# Reading a Binder Surface: Eighty-Three Residues Against a Flavin Reductase-Like Protein

The target is a flavin reductase-like, FMN-binding protein from Alphaproteobacteria, and the binder is a small designed protein of 83 residues. Every structure and binding effect described here is computed, not measured, so whether any of these designs binds in reality is unknown.

Target sequence: MPFDDRAFRKALGCFASGVTVITTLDAAQRPVGVTVSAFSSLSLDPPMVLFCLGKSTSNLEAFRQGPVSISILAEGQQDLSIRFASRGVDKFAGLEMDTAPGGVPAPKDVLARLDCVITQTIEGGDHLIVLCAVEDLITRTGGQPLVYFRGSYTQVGVLPV

Starting design: MKKVETLEAYRVETDNGEMILVVIKAEGLVQSFTISEEIYLAALKKVGIDRKDVKIYEYDPSNAPIGEVNEEKEKRRLDSFLR

The two are predicted to dock like this:
Amino acid sequence: MPFDDRAFRKALGCFASGVTVITTLDAAQRPVGVTVSAFSSLSLDPPMVLFCLGKSTSNLEAFRQGPVSISILAEGQQDLSIRFASRGVDKFAGLEMDTAPGGVPAPKDVLARLDCVITQTIEGGDHLIVLCAVEDLITRTGGQPLVYFRGSYTQVGVLPV
Amino acid sequence: MKKVETLEAYRVETDNGEMILVVIKAEGLVQSFTISEEIYLAALKKVGIDRKDVKIYEYDPSNAPIGEVNEEKEKRRLDSFLR
Repeated sequence: MPFDDRAFRKALGCFASGVTVITTLDAAQRPVGVTVSAFSSLSLDPPMVLFCLGKSTSNLEAFRQGPVSISILAEGQQDLSIRFASRGVDKFAGLEMDTAPGGVPAPKDVLARLDCVITQTIEGGDHLIVLCAVEDLITRTGGQPLVYFRGSYTQVGVLPV
Repeated sequence: MKKVETLEAYRVETDNGEMILVVIKAEGLVQSFTISEEIYLAALKKVGIDRKDVKIYEYDPSNAPIGEVNEEKEKRRLDSFLR
């Protein structure tokens, strides 16, 4: 390869994105969740989105089917992003959560939430592409997104054109 | 010196090597800083927190990797935030 994984991540980091926390329940009905930056719209009719999830993700099997909630994080919520990107912590401990369809826990005060059902998974190297049908949504009036850029958290600025 | 309400620490791999990602809530404000272990330990002393009282978690970079860090900028941001 003419580049290493650091060079690849550096190039990918130039593509600014929002940040999501994706939550569901495992087979034992326990809450599970993960931070994902690789999220995209997919279809308007029917309404669909996708996200990419590394195969080494804890509780990966919970994200192959069933209801999921996708929370688009707001400015100031980097603590949620970091917590849901960690290992060996009870990610839900001490968090006040909303309840989304199917009993799925969802973070409060996010910029938007998409309540989805997983319809398909597709192999993509060391990741899965998870396709979701969007069944309901909530969008906050106002607010600013948590932005992910060059592997760091930032916010939207006002730039002259 | 701001009164620290909570402090969480995460071991992260960055383009600058292994560092500590610290999340601090103080006086209702939440900020995060990616700093060397040396700066992290000095910050704990400044705010009166015993290092043994802080559990350090592991950061999983597979879905949100941490990139290049400007250590001098991060230290300045941290010092300003804690002041």

The starting design sits with its strands against one target helix and the loop that follows it. From the first strand, the binder's E8 forms a salt bridge with the target's R83, while Y10 rests on I82 and S86. L21, V23 and V30 cover I82 and D79 from the neighboring strands. On the fourth strand, Y57, E58 and Y59 run beside target residues 82 to 89, and D60, just beyond, forms a salt bridge with R87. The binder's loop from S62 to E68 reaches a second region, where N63 hydrogen-bonds around S37, G54 and T57, and A64 touches Y148. A separate loop brings D15 to the target's R6 and R9.

Each mutation below is made on the best design so far, called the baseline. Try to guess each outcome before reading on.

1. What does Y10W do, on the binder's first strand, where Y10 lies against the target's I82 and S86? It is predicted to be harmless, ranking about level with the baseline, which stays as it was. W10 still covers I82 and now hydrogen-bonds to S86. Elsewhere, E8 loses its salt bridge with R83, while Y59 gains a hydrogen bond to Y153. Tryptophan is also large and aromatic, which may be why the exchange is tolerated.

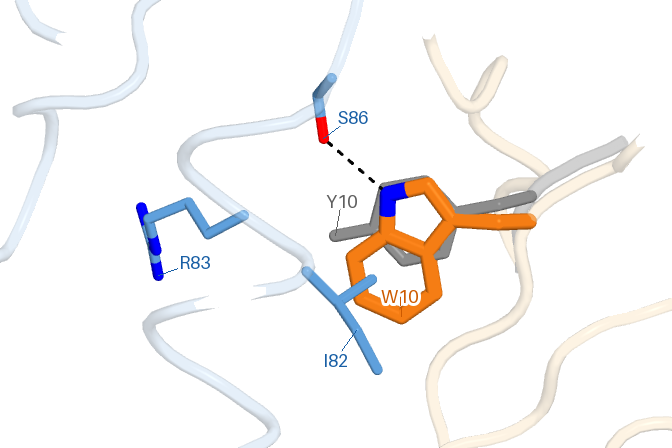
Close-up of Y10W with the target's I82, R83 and S86; the old side chain is gray, the new one orange and the target's residues blue. Only one of the repeated predictions is pictured each time, with dashes for its possible hydrogen bonds; the discussion ignores those that don't recur across predictions.

2. Next comes G67P, in the binder's long loop. G67 pairs backbone to backbone with the target's G151. Can proline stand in for it? The modelled interface neither improves nor deteriorates noticeably, and the baseline is kept. P67 loses the hydrogen bond and only skims Y148 and G151. Nearby, D15 trades its salt bridge with R9 for one with K10, and N63 gains contact with V34 and L53. Proline has no backbone hydrogen to give, which probably explains the lost pairing; the level ranking suggests that this one link is not critical.

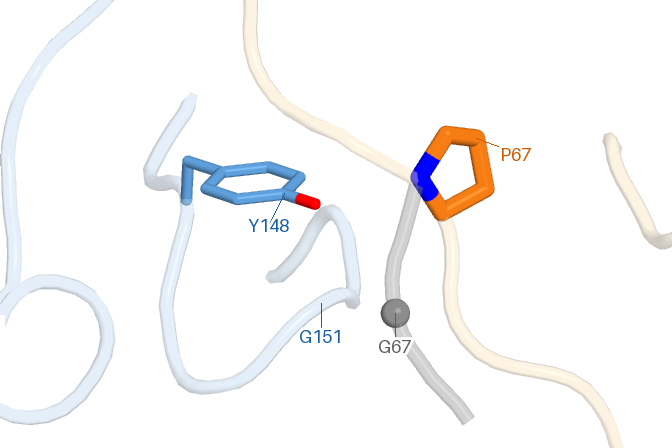
Close-up of G67P with the target's Y148 and G151, the old binder laid onto the new pose.

3. What if the same glycine, still paired with the target's G151, becomes asparagine instead, as G67N? Again the design ranks about the same, so the baseline does not change. N67 keeps the backbone pairing, and its side chain lies on G151. D15 now forms its salt bridge with R6 rather than R9, and E68 touches R150. The added polar side chain finds no hydrogen bond of its own, which may be why it brings no predicted gain.

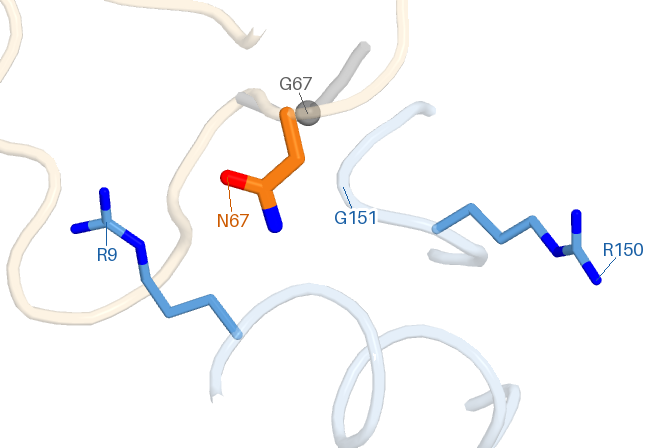
Close-up of G67N with the target's R9, R150 and G151.

4. A64 sits in the same binder loop, and its small side chain meets only the target's Y148. What follows from A64I? This design is much more likely to bind, by the model, and it becomes the new baseline. I64 reaches V19, T35, S37, Y148 and Y153. Its neighbor N63 gains contact with L53 but loses its backbone-to-backbone pairing with S37. The likely reason is size: isoleucine covers far more of this partly greasy, partly aromatic surface than alanine can.

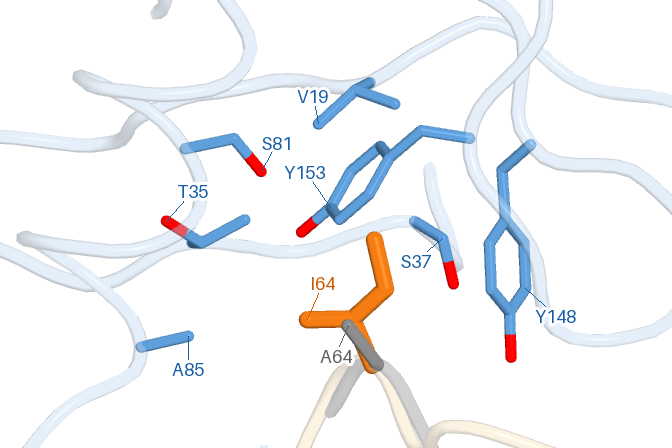
Close-up of A64I, with the target's V19, T35, S37, Y148 and Y153 among the residues drawn.

5. With I64 in place, consider E58P on the fourth strand. E58 pairs backbone to backbone with the target's R87. Does removing its acidic side chain matter? The mutation is predicted to be harmless, and the baseline carries on without it. P58 keeps the backbone pairing and also rests on R87. Y59 loses contact with I82 and P65 with R9, while N63 regains its backbone pairing with S37. Since glutamate's charge has no salt bridge here, losing it probably costs little.

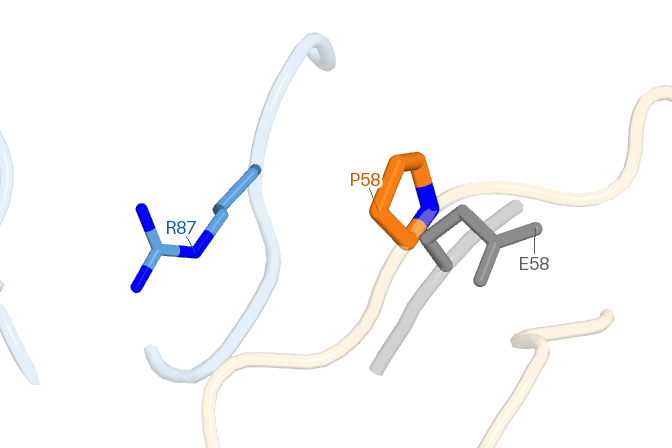
Close-up of E58P with the target's R87.

6. S32, on the third strand, lies at the edge of the interface, only lightly touching the target's Q78, I82 and Y153. What does S32D change? The design ranks better, a clear though not dramatic gain, and the baseline now carries D32 as well as I64. D32 rests against I82. Elsewhere, N63 pairs again with S37 and E68 forms a salt bridge with R6, while P65 leaves R9. D32 has no charged partner of its own, so the modest increase in size may matter more than the charge, though the contacts leave this open.

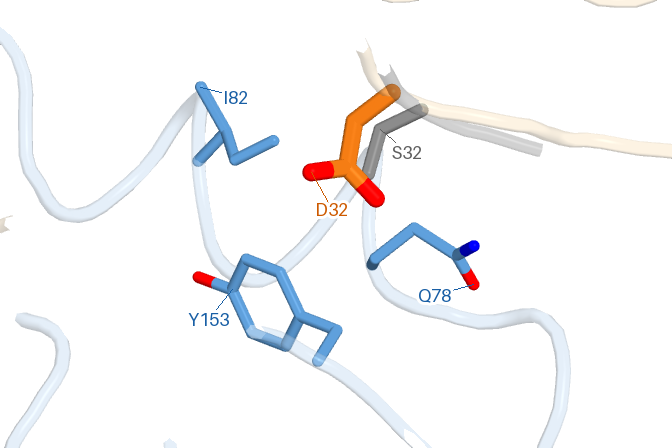
Close-up of S32D with the target's Q78, I82 and Y153.

7. P65 follows I64 in the loop and makes a hydrogen bond to the target's Y148 through its backbone. Would P65H, with a polar ring, add to that? The modelled interface deteriorates badly, and the baseline keeps its proline. Yet H65 holds the backbone hydrogen bond, adds one from its side chain to Y148, and lies on R9. The losses are elsewhere: D32 leaves I82, Y57 leaves G88, and N63 drops its backbone pairing with S37. Perhaps the larger side chain disturbs its surroundings, but the contacts do not prove it.

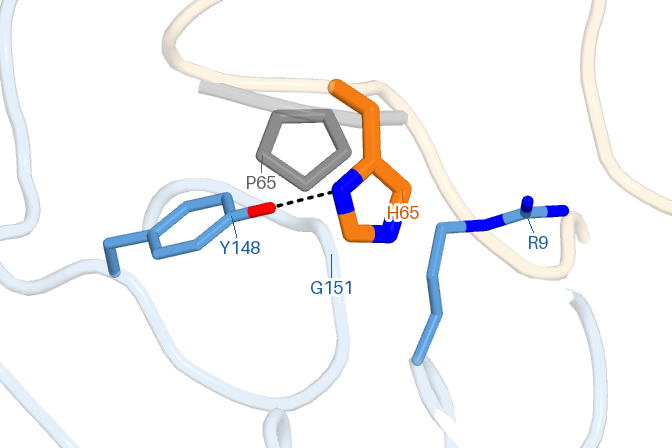
Close-up of P65H with the target's R9, Y148 and G151.

8. L21, on the second strand, covers the target's I82. What happens with L21I, which merely rearranges the same atoms? The mutation is predicted to be helpful, by a clear margin, and I21 joins I64 and D32 in the baseline. I21 still rests on I82, and no other contact is listed as changing. Size and greasiness are nearly the same, so the contacts do not explain the gain.

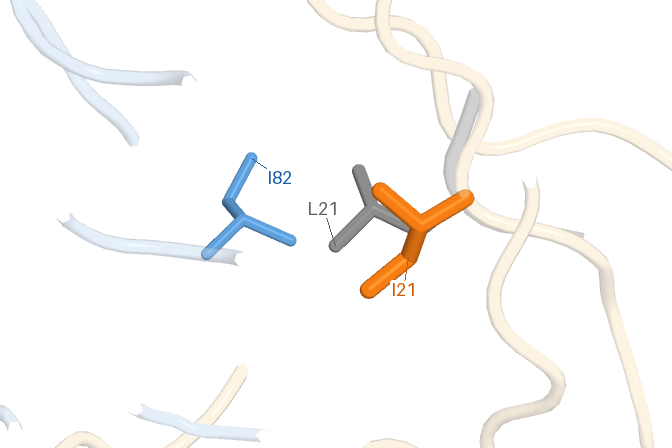
Close-up of L21I with the target's I82.

9. Back in the loop, I64 spans the target's V19, T35, S37, Y148 and Y153. Is leucine, of equal size, as good there? I64L ranks about level with the baseline, which keeps isoleucine. L64 still covers T35, S37, Y148 and Y153 but no longer V19, and N63 loses the hydrogen bond from its backbone to S37. Both side chains are similarly large and nonpolar, which probably accounts for the near tie.

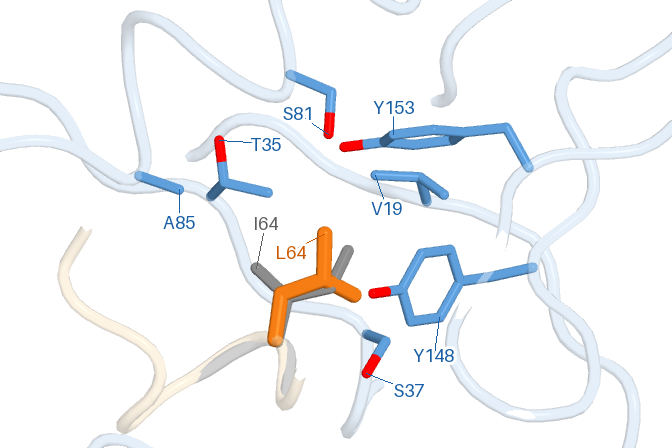
Close-up of I64L, with the target's V19, T35, S37, Y148 and Y153 among the residues drawn.

10. In the current baseline, Y10 lies against the target's I82, R83 and S86. How does Y10M, long and flexible but without a ring, compare? It is much less likely to bind, by the model, so tyrosine stays. M10 still meets I82 and S86 but gives up R83. Losing the aromatic ring is a plausible reason, and one consistent with the tolerated Y10W, although that was tried on an earlier baseline.

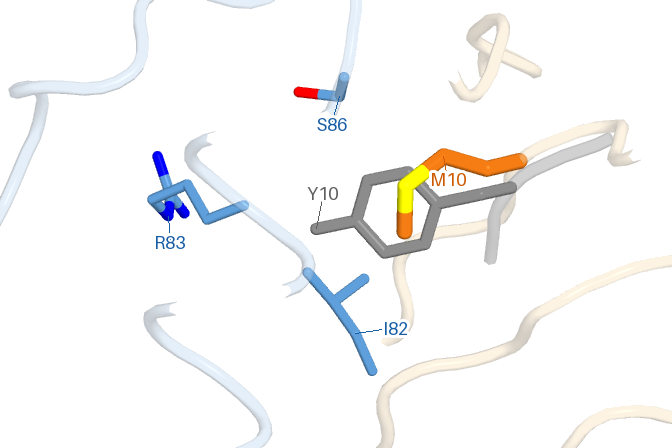
Close-up of Y10M with the target's I82, R83 and S86.

11. Two positions earlier, E8 forms a salt bridge with the target's R83. Could the broad ring of E8W replace it? The design ranks far worse, and the baseline keeps E8. W8 lies on R83, but the salt bridge is gone. Y10 also loses R83, and V30 loses both its contact with Q78 and its backbone hydrogen bond there. Giving up a negative charge that faces arginine is the likeliest direct cost.

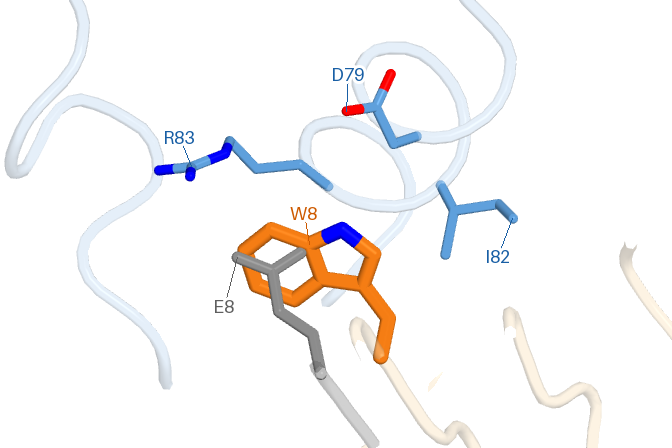
Close-up of E8W with the target's D79, I82 and R83.

12. V23, central on the second strand, rests on the target's D79 and I82. Does V23F, a larger greasy side chain, cover them better? The mutation is predicted to be strongly harmful, and V23 remains in the baseline. F23 touches the same two residues. Around it, D32 gains a hydrogen bond to Q78 and P65 meets R9, but Y10 loses R83 and V30 loses both its links to Q78. The bulkier ring may crowd its neighbors.

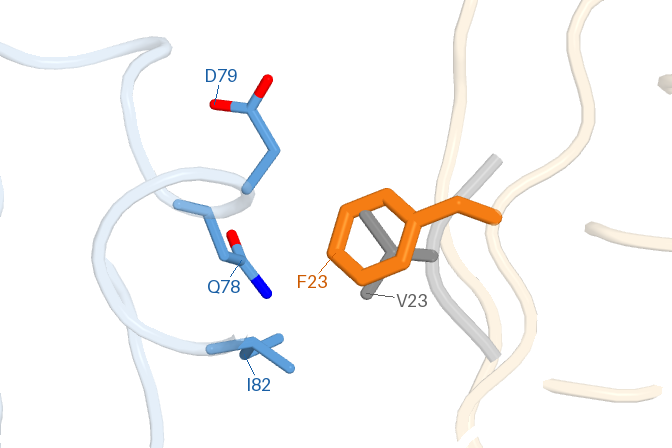
Close-up of V23F with the target's Q78, D79 and I82.

13. I21 now covers the target's I82. What if that greasy side chain gives way to a long charged one, I21R? The modelled interface deteriorates, plainly but not drastically, and the baseline holds on to isoleucine. R21 keeps contact with I82 and its side chain hydrogen-bonds to the backbone of G151, while D32 gains a hydrogen bond to Q78. Even with these additions, a positive charge is probably a poor match for the nonpolar I82.

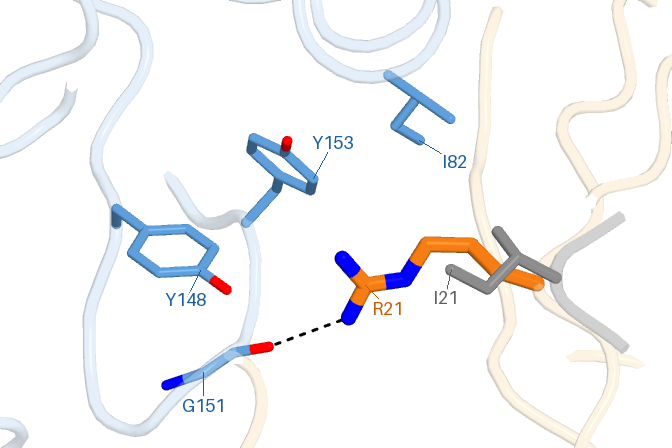
Close-up of I21R with the target's I82, Y148, G151 and Y153.

14. E58 still pairs through its backbone with the target's R87. Does E58D, which shortens the side chain but keeps its charge, alter anything? It ranks about the same, leaving the baseline untouched. D58 makes the same backbone pairing, and nothing else is listed as moving. As the contact is made by the backbone, the length of the side chain probably matters little.

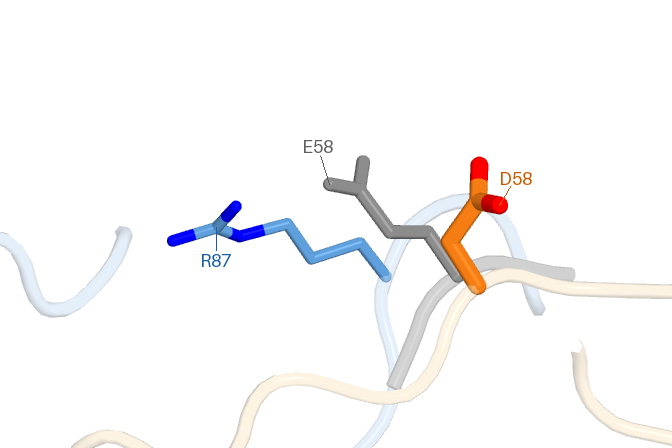
Close-up of E58D with the target's R87.

15. D60 pairs through its backbone with the target's A85, and its side chain forms a salt bridge with R87. Can histidine take over, as D60H? This design is far less likely to bind, by the model, and D60 stays in the baseline. H60 keeps the pairing with A85 and hydrogen-bonds to R87, but the salt bridge is lost. Farther off, I21 leaves I82, V30 no longer rests on Q78, and N63 loses its backbone pairing with S37. The missing negative charge opposite arginine is the likely main cost.

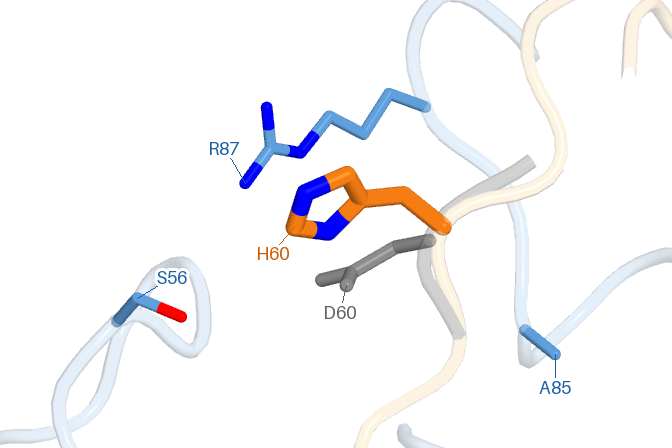
Close-up of D60H with the target's S56, A85 and R87.

16. D32 rests on the target's I82 and Y153. Does its charge matter? D32N removes the charge and keeps the size. The mutation is predicted to be neutral, and the baseline keeps aspartate. N32 still touches I82 but not Y153. This suggests that the negative charge is not essential here, and that a polar side chain of this size is enough.

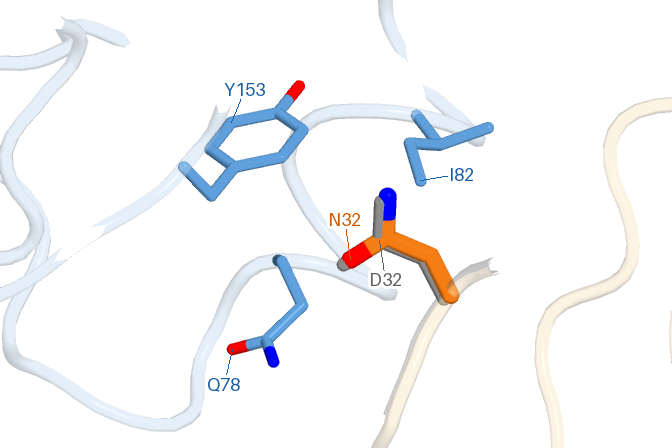
Close-up of D32N with the target's Q78, I82 and Y153.

17. D60 holds the target's R87 by a salt bridge and A85 by its backbone. If histidine cannot replace it, can D60Q, polar but uncharged? Here too the design ranks far worse, and the baseline is unchanged. Q60 keeps the backbone pairing and rests on R87, without the salt bridge. I64 gains contact with G13 and a backbone hydrogen bond to Y148, but Y10 loses R83, D15 loses R9 and I21 loses I82. Once more, the lost negative charge is the most likely reason.

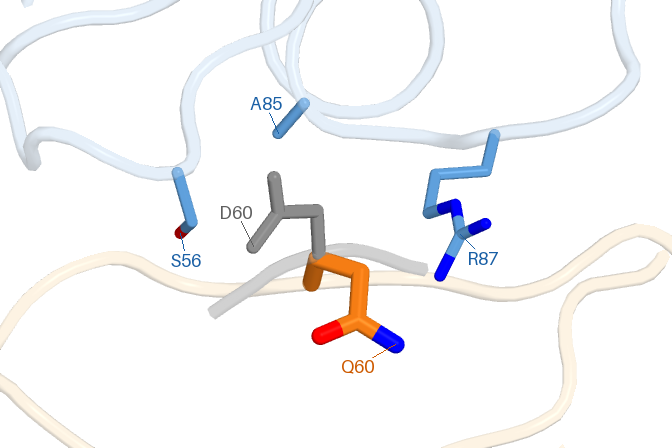
Close-up of D60Q with the target's S56, A85 and R87.

18. Finally, Y10 again, resting on the target's I82, R83 and S86. How does Y10L, compact and greasy, fare? It is predicted to be harmful, though less severely than methionine, and the baseline keeps tyrosine. L10 retains I82 and S86 but loses R83. As with methionine, the absence of an aromatic ring is a reasonable explanation.

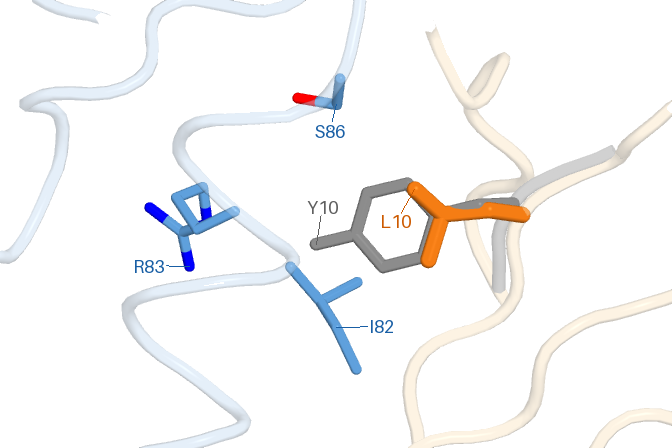
Close-up of Y10L with the target's I82, R83 and S86.

The best design overall is therefore the starting design with L21I/S32D/A64I, and it ranks far better than the start, by the model.

Final design: MKKVETLEAYRVETDNGEMIIVVIKAEGLVQDFTISEEIYLAALKKVGIDRKDVKIYEYDPSNIPIGEVNEEKEKRRLDSFLR

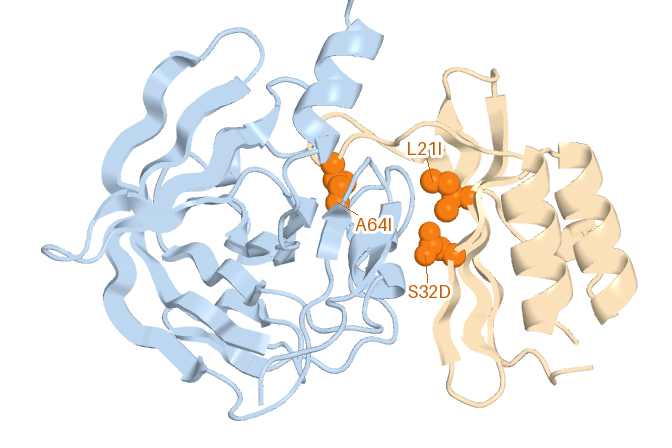
The whole final complex, with the target pale blue, the binder pale orange and the side chains that differ from the start shown as orange spheres.

What does this target want from a binder? At position 64, the predictions favor a large, branched, nonpolar side chain that spans V19, T35, S37, Y148 and Y153; isoleucine and leucine rank alike, and alanine is too small. Facing the helix around I82, they favor an aromatic residue at position 10, isoleucine at 21 and valine at 23. Methionine or leucine at 10, arginine at 21 and phenylalanine at 23 are all best avoided, though the last two rest on single tests.

Near the target's arginines, the predictions favor negative charge: aspartate at 60 opposite R87, where neither histidine nor glutamine suffices, and glutamate at 8 opposite R83. The case for E8 is less firm, because Y10W loses that salt bridge without a predicted penalty. At position 32, aspartate outranks serine, but asparagine does as well, so charge there seems optional.

Positions 58 and 67 tolerate change, and proline at 65 is better left alone, for reasons the contacts do not settle. N63 and S62 make several hydrogen bonds but were never mutated, so their importance remains untested. The broader lesson is that a new contact does not guarantee a better design: P65H and I21R both add hydrogen bonds and still rank worse.